The surface this nanobody covers on its target, a lipoprotein, is built mainly from a helix and a strand, with charged side chains scattered among greasy ones. Every structure and outcome here comes from a computed prediction, and real binding may differ.

Target: MKHRYAMLLVLLLMTGCATSPQAPEPRELAMAAPPEQTLREVVGLLMEEGYVIRRADADQGRVEAVLARWPGYRVEVMVTPEGQGSRTSLTATRSGRPLPPHTLDPLLAELQRRVGLAPR

Starting nanobody: QVQLQESGGGLVQAGGSLRLSCAVSGSVSSVDFYGWYRQAPGKQREFVASISSDGRTYYRDSVKGRFTISRDNAKNTVYLQMNSLKPEDTAVYYCNAIRMNPLLPEGGHNYWGQGTQVTVSS

The two are predicted to dock like this:
């Protein structure tokens, strides 16, 4: 009896210590181009990479897209003003789970190449 | 609202050419991207080409050098010139328009035509 209650208490503590699903940690890079130009290049680049654009909202600076082939990434890109340029933030999931933040760094690097690096 | 109507599909032998047209009507001045997608039976719809309102063009790697997207603003028509066609280009081709302006219906950022069949025989 005592060991059964101790096991139940340990299980409850272990489940109570389980973390909630973590929000995807965004990958951010500064861009030399203004937000509108950067957002337009984001849409074009995502299309070329095989994504279907689900939403593109210039006022919010938001693009949502889904890769139309395996592994089926879902991405959200935010573009905000930063100085005379912009800041691009990328989050991505696969099957509802966050990807490691650097998984799509080649995509961000290509975007920077097209719109230019912002100075520090 | 943006309405899109494709035409110009058909049957062509491998190595041949077709030109697809997409007639655009409605709120055409607010469109930020026009594009072409295609879907073969049992496959997901895939990107082919797009042209932004500032004239930048974007292509799927497998069609670069063979396909050309263009726009005639006077006719409100988007074209896809398809050269050196291959059997793997066989699909229904869809015209697409993207509006990035949020002032109109929240879910209405993408507009699609009804599609036109392209069949490339070997």
């Amino acid at each position: 009896m005592k060991h059964r209650y101790a096991m139940l208490l340990v299980l409850l503590l272990m489940t109570g210590c389980a973390t909630s699903p973590q929000a995807p940690e965004p990958r951010e890079l500064a861009m030399a181009a203004p937000p509108e130009q950067t957002l337009r290049e984001v849409v074009g680049l995502l299309m070329e990479e095989g994504y279907v654009i689900r939403r593109a909202d210039a006022d919010q600076g938001r693009v949502e897209a889904v890769l139309a082939r395996w592994p089926g990434y879902r991405v959200e890109v935010m573009v905000t003003p930063e100085g005379q340029g912009s800041r691009t933030s990328l989050t991505a999931t696969r099957s509802g789970r966050p990807l490691p933040p650097h998984t799509l760094d080649p995509l961000l690097a290509e975007l920077q190449r097209r719109v230019g690096l912002a100075p520090r | 609202q943006v309405q899109l109507q494709e035409s110009g599909g058909g049957l062509v032998q491998a190595g041949g050419s077709l030109r697809l047209s997409c007639a655009v009507s409605g709120s055409v001045s607010s469109v930020d991207f026009y594009g072409w997608y295609r879907q073969a039976p049992g496959k997901q719809r895939e990107f082919v080409a797009s042209i932004s309102s500032d004239g930048r063009t974007y292509y799927r790697d497998s069609v670069k050098g063979r396909f050309t997207i263009s726009r005639d603003n006077a006719k409100n028509t988007v074209y896809l010139q398809m050269n050196s066609l291959k059997p793997e280009d066989t699909a229904v081709y869809y015209c697409n328009a993207i509006r990035m302006n949020p002032l109109l219906p929240e879910g209405g950022h993408n507009y699609w035509g009804q599609g036109t069949q392209v069949t490339v025989s070997s």

Numbering runs sequentially along each chain, without an antibody scheme. Edited residues are the binder's, and the partners they touch are the target's. Each design builds on the best so far, the working design, and is compared with it.

Q: What does V31I/P105T/N110D do? Val31 in CDR1 and Pro105 in CDR3 make no lasting contact, while CDR3's Asn110 grazes target Ile53 and Arg54.

A: It ranks higher and becomes the working design. Asp110 only brushes Ile53, binder Met100 loses a backbone hydrogen bond to target Ala58, and binder Lys64 nears the like-charged target Arg114. These contacts don't explain the gain.

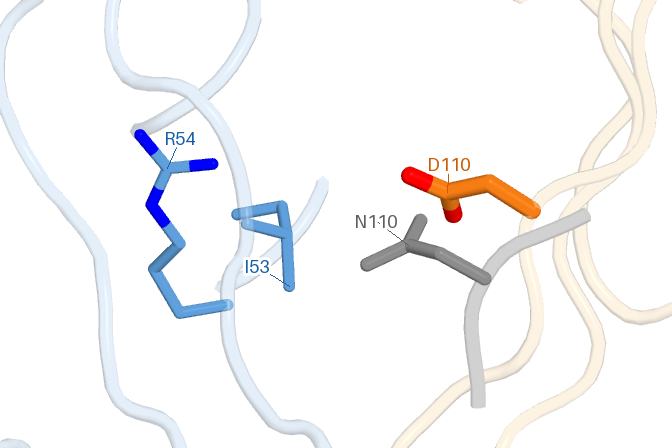
N110D beside target Ile53 and Arg54, with the old side chain gray, the new one orange and target residues blue. Here and below, any dashes link polar atoms that lie close in one sampled model; a bond that most other predictions lack is treated as absent in the text.

Q: How does D54E/R56S fare? In CDR2, Asp54 forms a salt bridge with target Arg40, and Arg56 with Glu41.

A: The predicted loss is large, and no reliable pose emerges. Serine cannot supply arginine's charge, and the longer glutamate may fit Arg40 poorly.

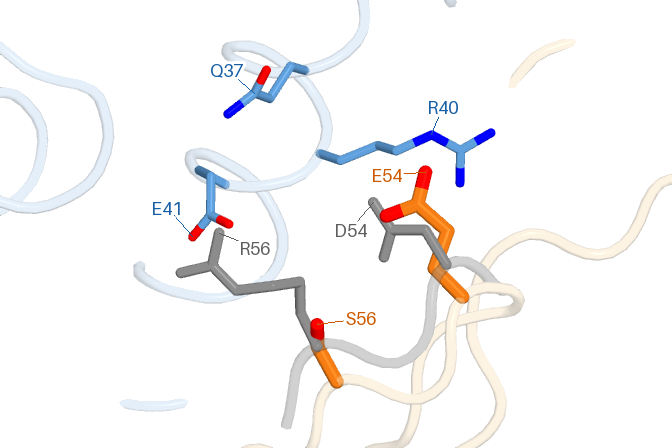
D54E/R56S with target Gln37, Arg40 and Glu41.

Q: What about D54G/L103R/L104I? Asp54 pairs with Arg40. In CDR3, Leu103 makes a backbone hydrogen bond to target Asp59, while Leu104 has no steady partner.

A: This scores far below the working design. None of the new residues holds a contact, and binder Tyr58 lets go of Glu41. Losing the acid at 54 may loosen CDR2's hold on the helix.

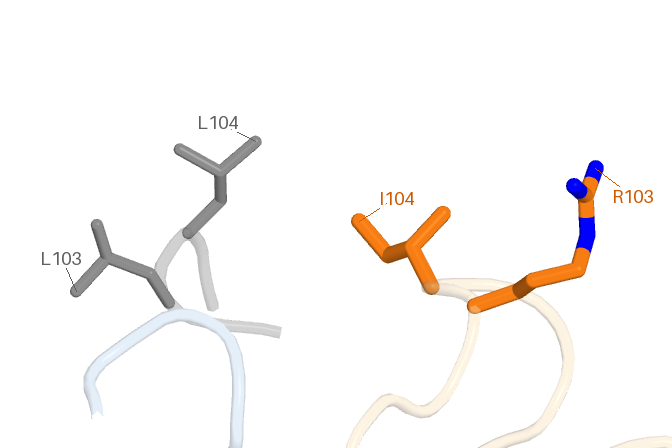
L103R/L104I, with the old binder overlaid on the new pose and no target residue near enough to draw.

Q: And S50R/Y59M/L103F? In CDR2, Ser50 skims target Met47 and Tyr59 makes a backbone hydrogen bond to Glu48, while Leu103 bonds to Asp59.

A: It is computed to be strongly unfavorable. Arg50 packs against Gly44 and Met47 and pairs with Glu48, but sits near the positive Arg114. Positions 59 and 103 lose their bonds, and binder Asp54 loses Arg40. The bulky arginine may win its contacts by displacing others.

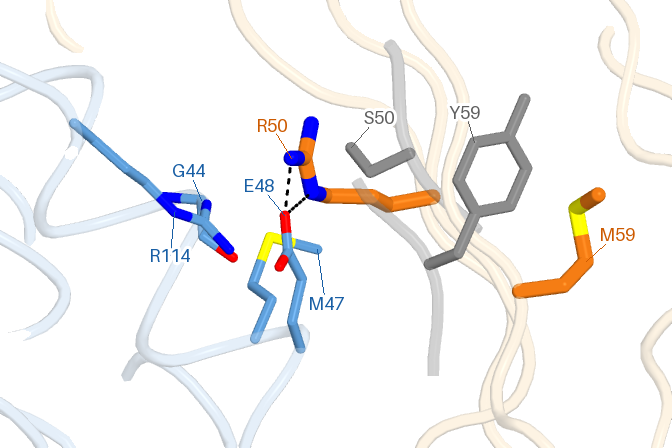
S50R/Y59M with target Gly44, Met47, Glu48 and Arg114.

Q: What happens with Y59H/L103I, at the residues that make backbone hydrogen bonds to target Glu48 and Asp59?

A: The design ranks much lower. His59 keeps its bond, but Ile103 loses touch with the target. Isoleucine branches close to the backbone and may reshape the loop, though the contacts hardly account for so large a drop.

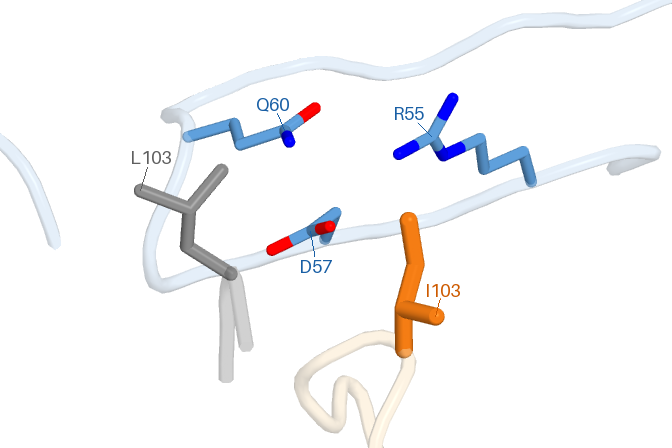
L103I near target Arg55, Asp57 and Gln60, with the old binder overlaid on the new pose.

Q: Where does Y58M/G107I land? CDR2's Tyr58 lies across target Glu41, Gly44 and Glu48 and hydrogen-bonds to Glu41. CDR3's Gly107 grazes Ala56.

A: It scores far below, with no trustworthy placement. Target Gly44 has no side chain, leaving a flat spot that a ring probably covers better than methionine. Isoleucine may also stiffen CDR3.

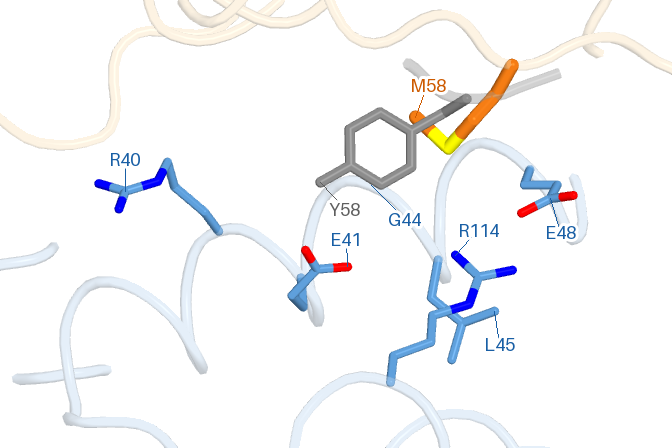
Y58M among target Glu41, Gly44, Glu48 and Arg114.

Q: What comes of R56D/Y59H? Arg56 pairs with target Glu41, and Tyr59 has its backbone bond to Glu48.

A: A large predicted loss follows, and the pose is uncertain. Aspartate would put a negative charge beside Glu41, plausibly turning attraction into repulsion.

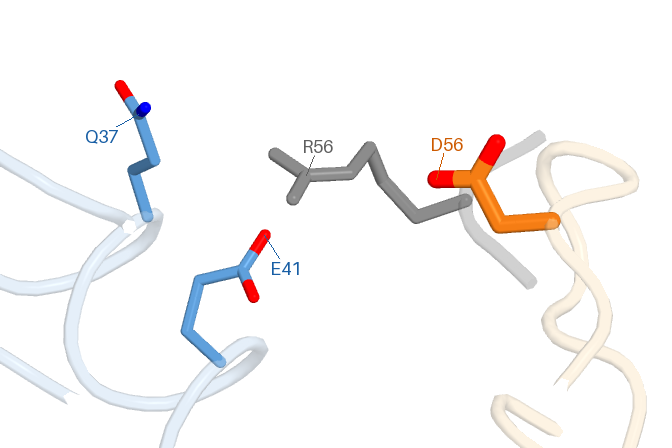
R56D with target Gln37 and Glu41.

Q: How about D54R/R56Q, replacing the salt-bridge partners of target Arg40 and Glu41?

A: This ranks far lower and finds no convincing pose. Arginine at binder position 54 would face another arginine, and neutral glutamine cannot form a salt bridge, so charge mismatch is a likely cause.

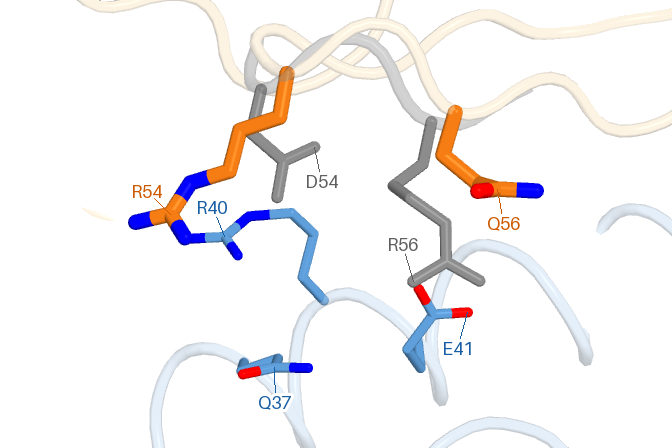
D54R/R56Q with target Gln37, Arg40 and Glu41.

Q: What does S53D/M100Y/D110E bring? CDR2's Ser53 brushes target Arg40. In CDR3, Met100 rests on Ala56 and Asp110 grazes Ile53.

A: The prediction is heavily unfavorable, with no dependable pose. A rigid tyrosine may not fit where flexible methionine does, though the edits can't be separated.

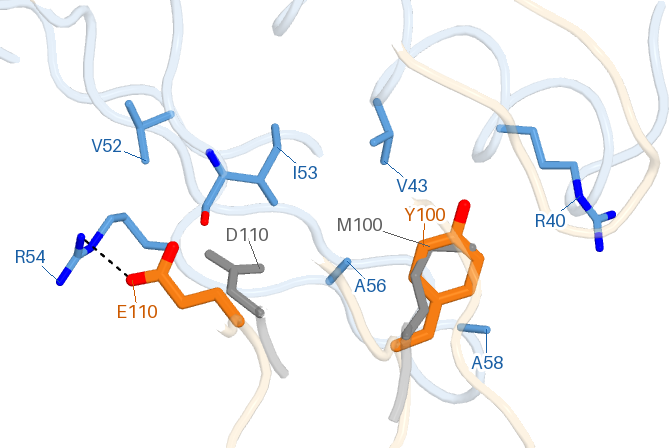
M100Y/D110E with target residues including Val43, Ile53, Arg54 and Ala56.

Q: And F33E/Y58V/P102R? CDR1's Phe33 sits against target Arg40, Val43 and Met47, Tyr58 covers Gly44 and its neighbors, and CDR3's Pro102 skims Asp59.

A: It scores far below the working design. The nanobody docks differently, with Glu33 at target Arg94, Val58 at Gln22 and Arg97, and Arg102 at Pro106. Removing both rings probably leaves too little to grip the helix.

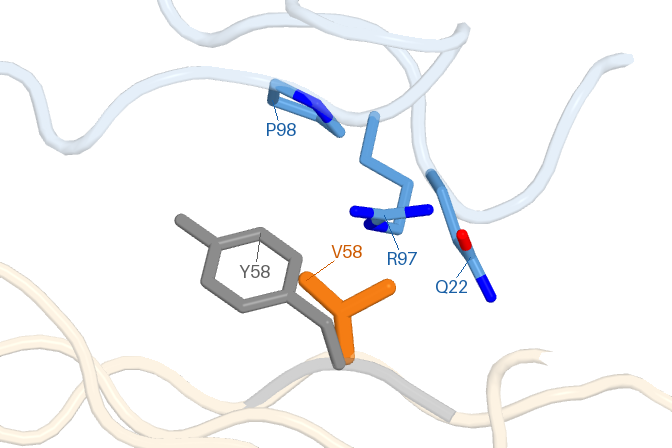
Y58V near target Gln22, Arg97 and Pro98, with the old binder overlaid on the new pose.

Q: How does S53D/Y59F/G107S compare? Ser53 and Gly107 lightly touch target Arg40 and Ala56, and Tyr59 bonds to Glu48.

A: It is a predicted loss. Asp53 gains a salt bridge to Arg40, but the pose shifts, binder Asp54 loses that same partner, and Tyr58 leaves Glu41. Phe59 and Ser107 hold no contact. The neighboring acids may compete for one arginine.

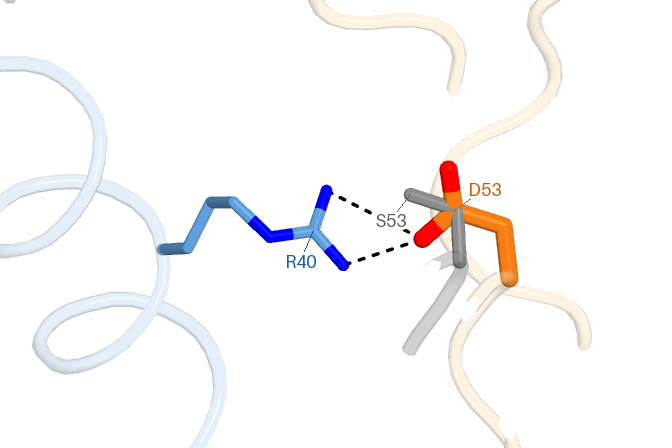
S53D with target Arg40.

Q: What follows from S50D/D54Y? Ser50 lies at the edge of target Met47, and Asp54 pairs with Arg40.

A: The design ranks much lower. It adopts another pose, with Asp50 at target Arg97 and Tyr54 on His102. Giving up the salt bridge while placing a charge beside greasy Met47 may spoil the original site.

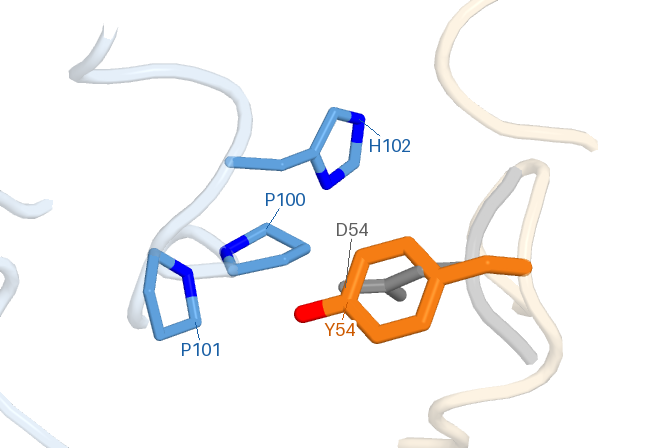
D54Y near target Pro100, Pro101 and His102, with the old binder overlaid on the new pose.

Q: What about Y58K/G107V? Tyr58 spans target Glu41, Gly44 and Glu48, and Gly107 grazes Ala56.

A: A steep loss is predicted. Lys58 keeps only the packing on Glu48 and lies near positive Arg114, Val107 skims Arg55, and binder Asp54 loses its salt bridge. Despite the nearby acids, a positive charge seems a poor substitute for the ring.

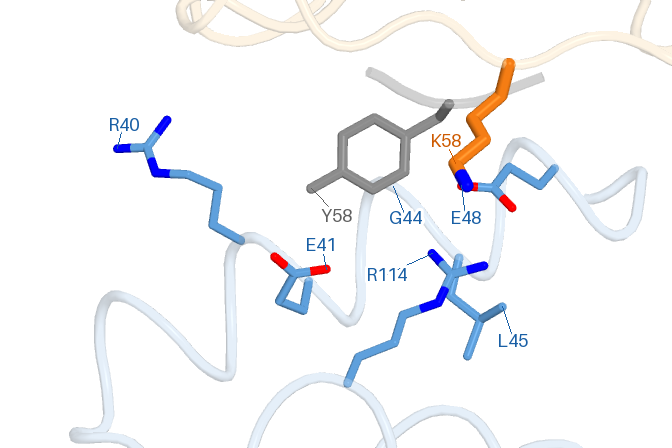
Y58K among target Glu41, Gly44, Glu48 and Arg114.

Q: What does L104I/T105P do? Neither CDR3 residue has a steady partner, and the edit at 105 restores the starting proline.

A: It scores above the working design and replaces it. Neither new residue makes lasting contact, so the interface offers no explanation. Both restrict the backbone and might steady the loop.

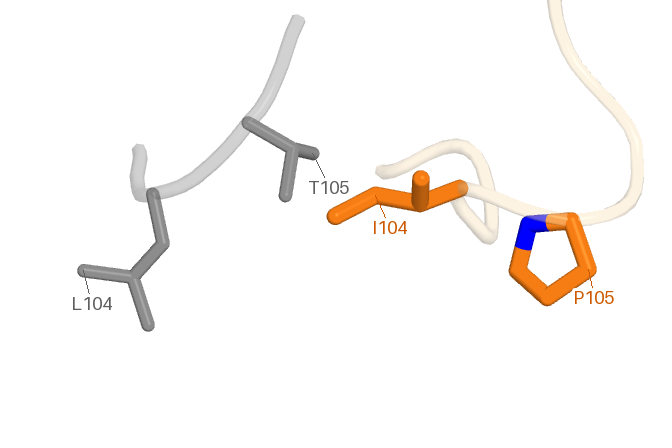
L104I/T105P, with the old binder overlaid on the new pose and no target residue near enough to draw.

Q: How does Y58F/P102G fare? Tyr58 packs along the helix and hydrogen-bonds to target Glu41, while Pro102 now has no steady contact.

A: This is a predicted gain, and it becomes the working design. Phe58 keeps the packing without the hydrogen bond, though binder Phe33 leaves Met47. Gly102 bonds backbone to backbone with target Ala56, as does Ile104 with Arg54, while Leu103 and Ile104 pack on Arg55 and Ile53. Glycine has the flexibility and backbone NH that proline lacks, which may let CDR3 line up along the strand.

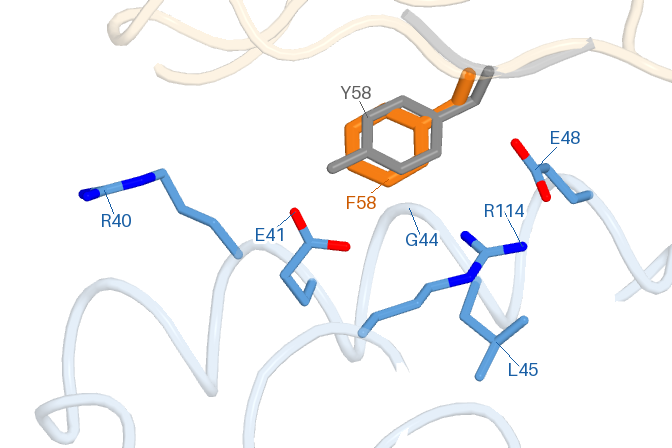
Y58F among target Glu41, Gly44, Glu48 and Arg114.

Q: And F58Q/M100L? Phe58 covers target Glu41, Gly44 and Glu48. Met100 nestles against Leu39, Ala56 and Ala58, with a backbone bond to Ala58.

A: It is computed to be highly unfavorable, with no credible pose. Glutamine lacks the flat ring, and branched leucine may fit worse than slender methionine.

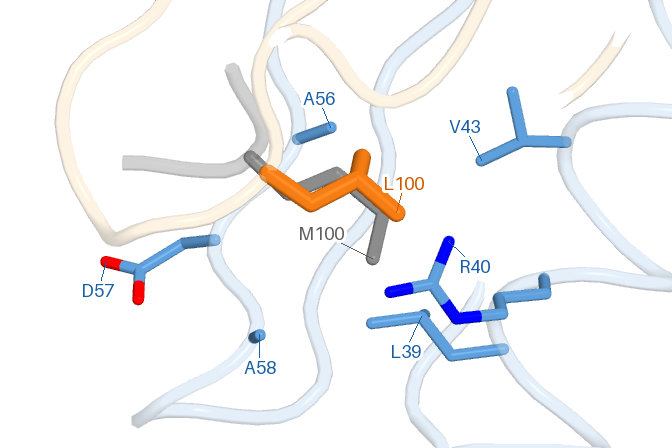
M100L with target residues including Leu39, Val43, Ala56 and Ala58.

The best design overall carries V31I/Y58F/P102G/L104I/N110D. It ranks far higher than the start, and its interface is predicted with confidence.

Final nanobody: QVQLQESGGGLVQAGGSLRLSCAVSGSVSSIDFYGWYRQAPGKQREFVASISSDGRTFYRDSVKGRFTISRDNAKNTVYLQMNSLKPEDTAVYYCNAIRMNGLIPEGGHDYWGQGTQVTVSS

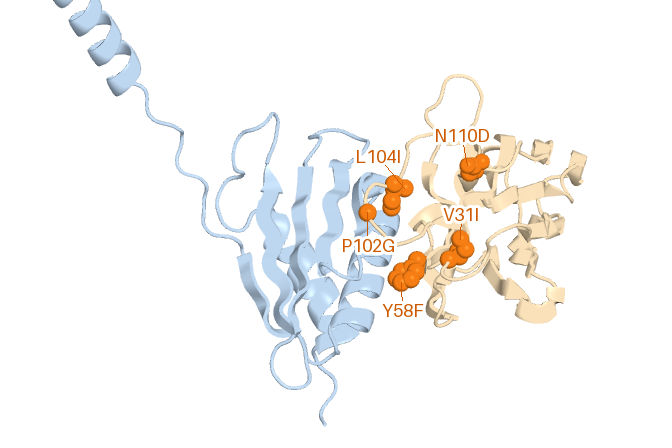
The final complex, with the target pale blue, the binder pale orange and side chains that differ from the start as orange spheres.

On the target's helix, the predictions favor aromatic rings and matched charges: binder Phe33 against Arg40 and Val43, framework Phe47 against Met47 and Glu48, and a ring at 58 over Gly44, where the hydroxyl appears dispensable. Binder Asp54 and Arg56 supply opposite charges for Arg40 and Glu41, and Tyr59 adds a backbone bond to Glu48.

Along the strand, they favor a CDR3 that pairs backbone to backbone, with slender Met100 by target Leu39, glycine at 102, hydrophobic Leu103 and Ile104, and Glu106 meeting target Arg54.

The things to avoid, judged only from edits made in combination, are replacing Asp54, Arg56 or Met100, removing the rings at 33 and 58, and adding charge at 50 or 53. In these predictions, a new salt bridge does not pay when established contacts are lost along with it.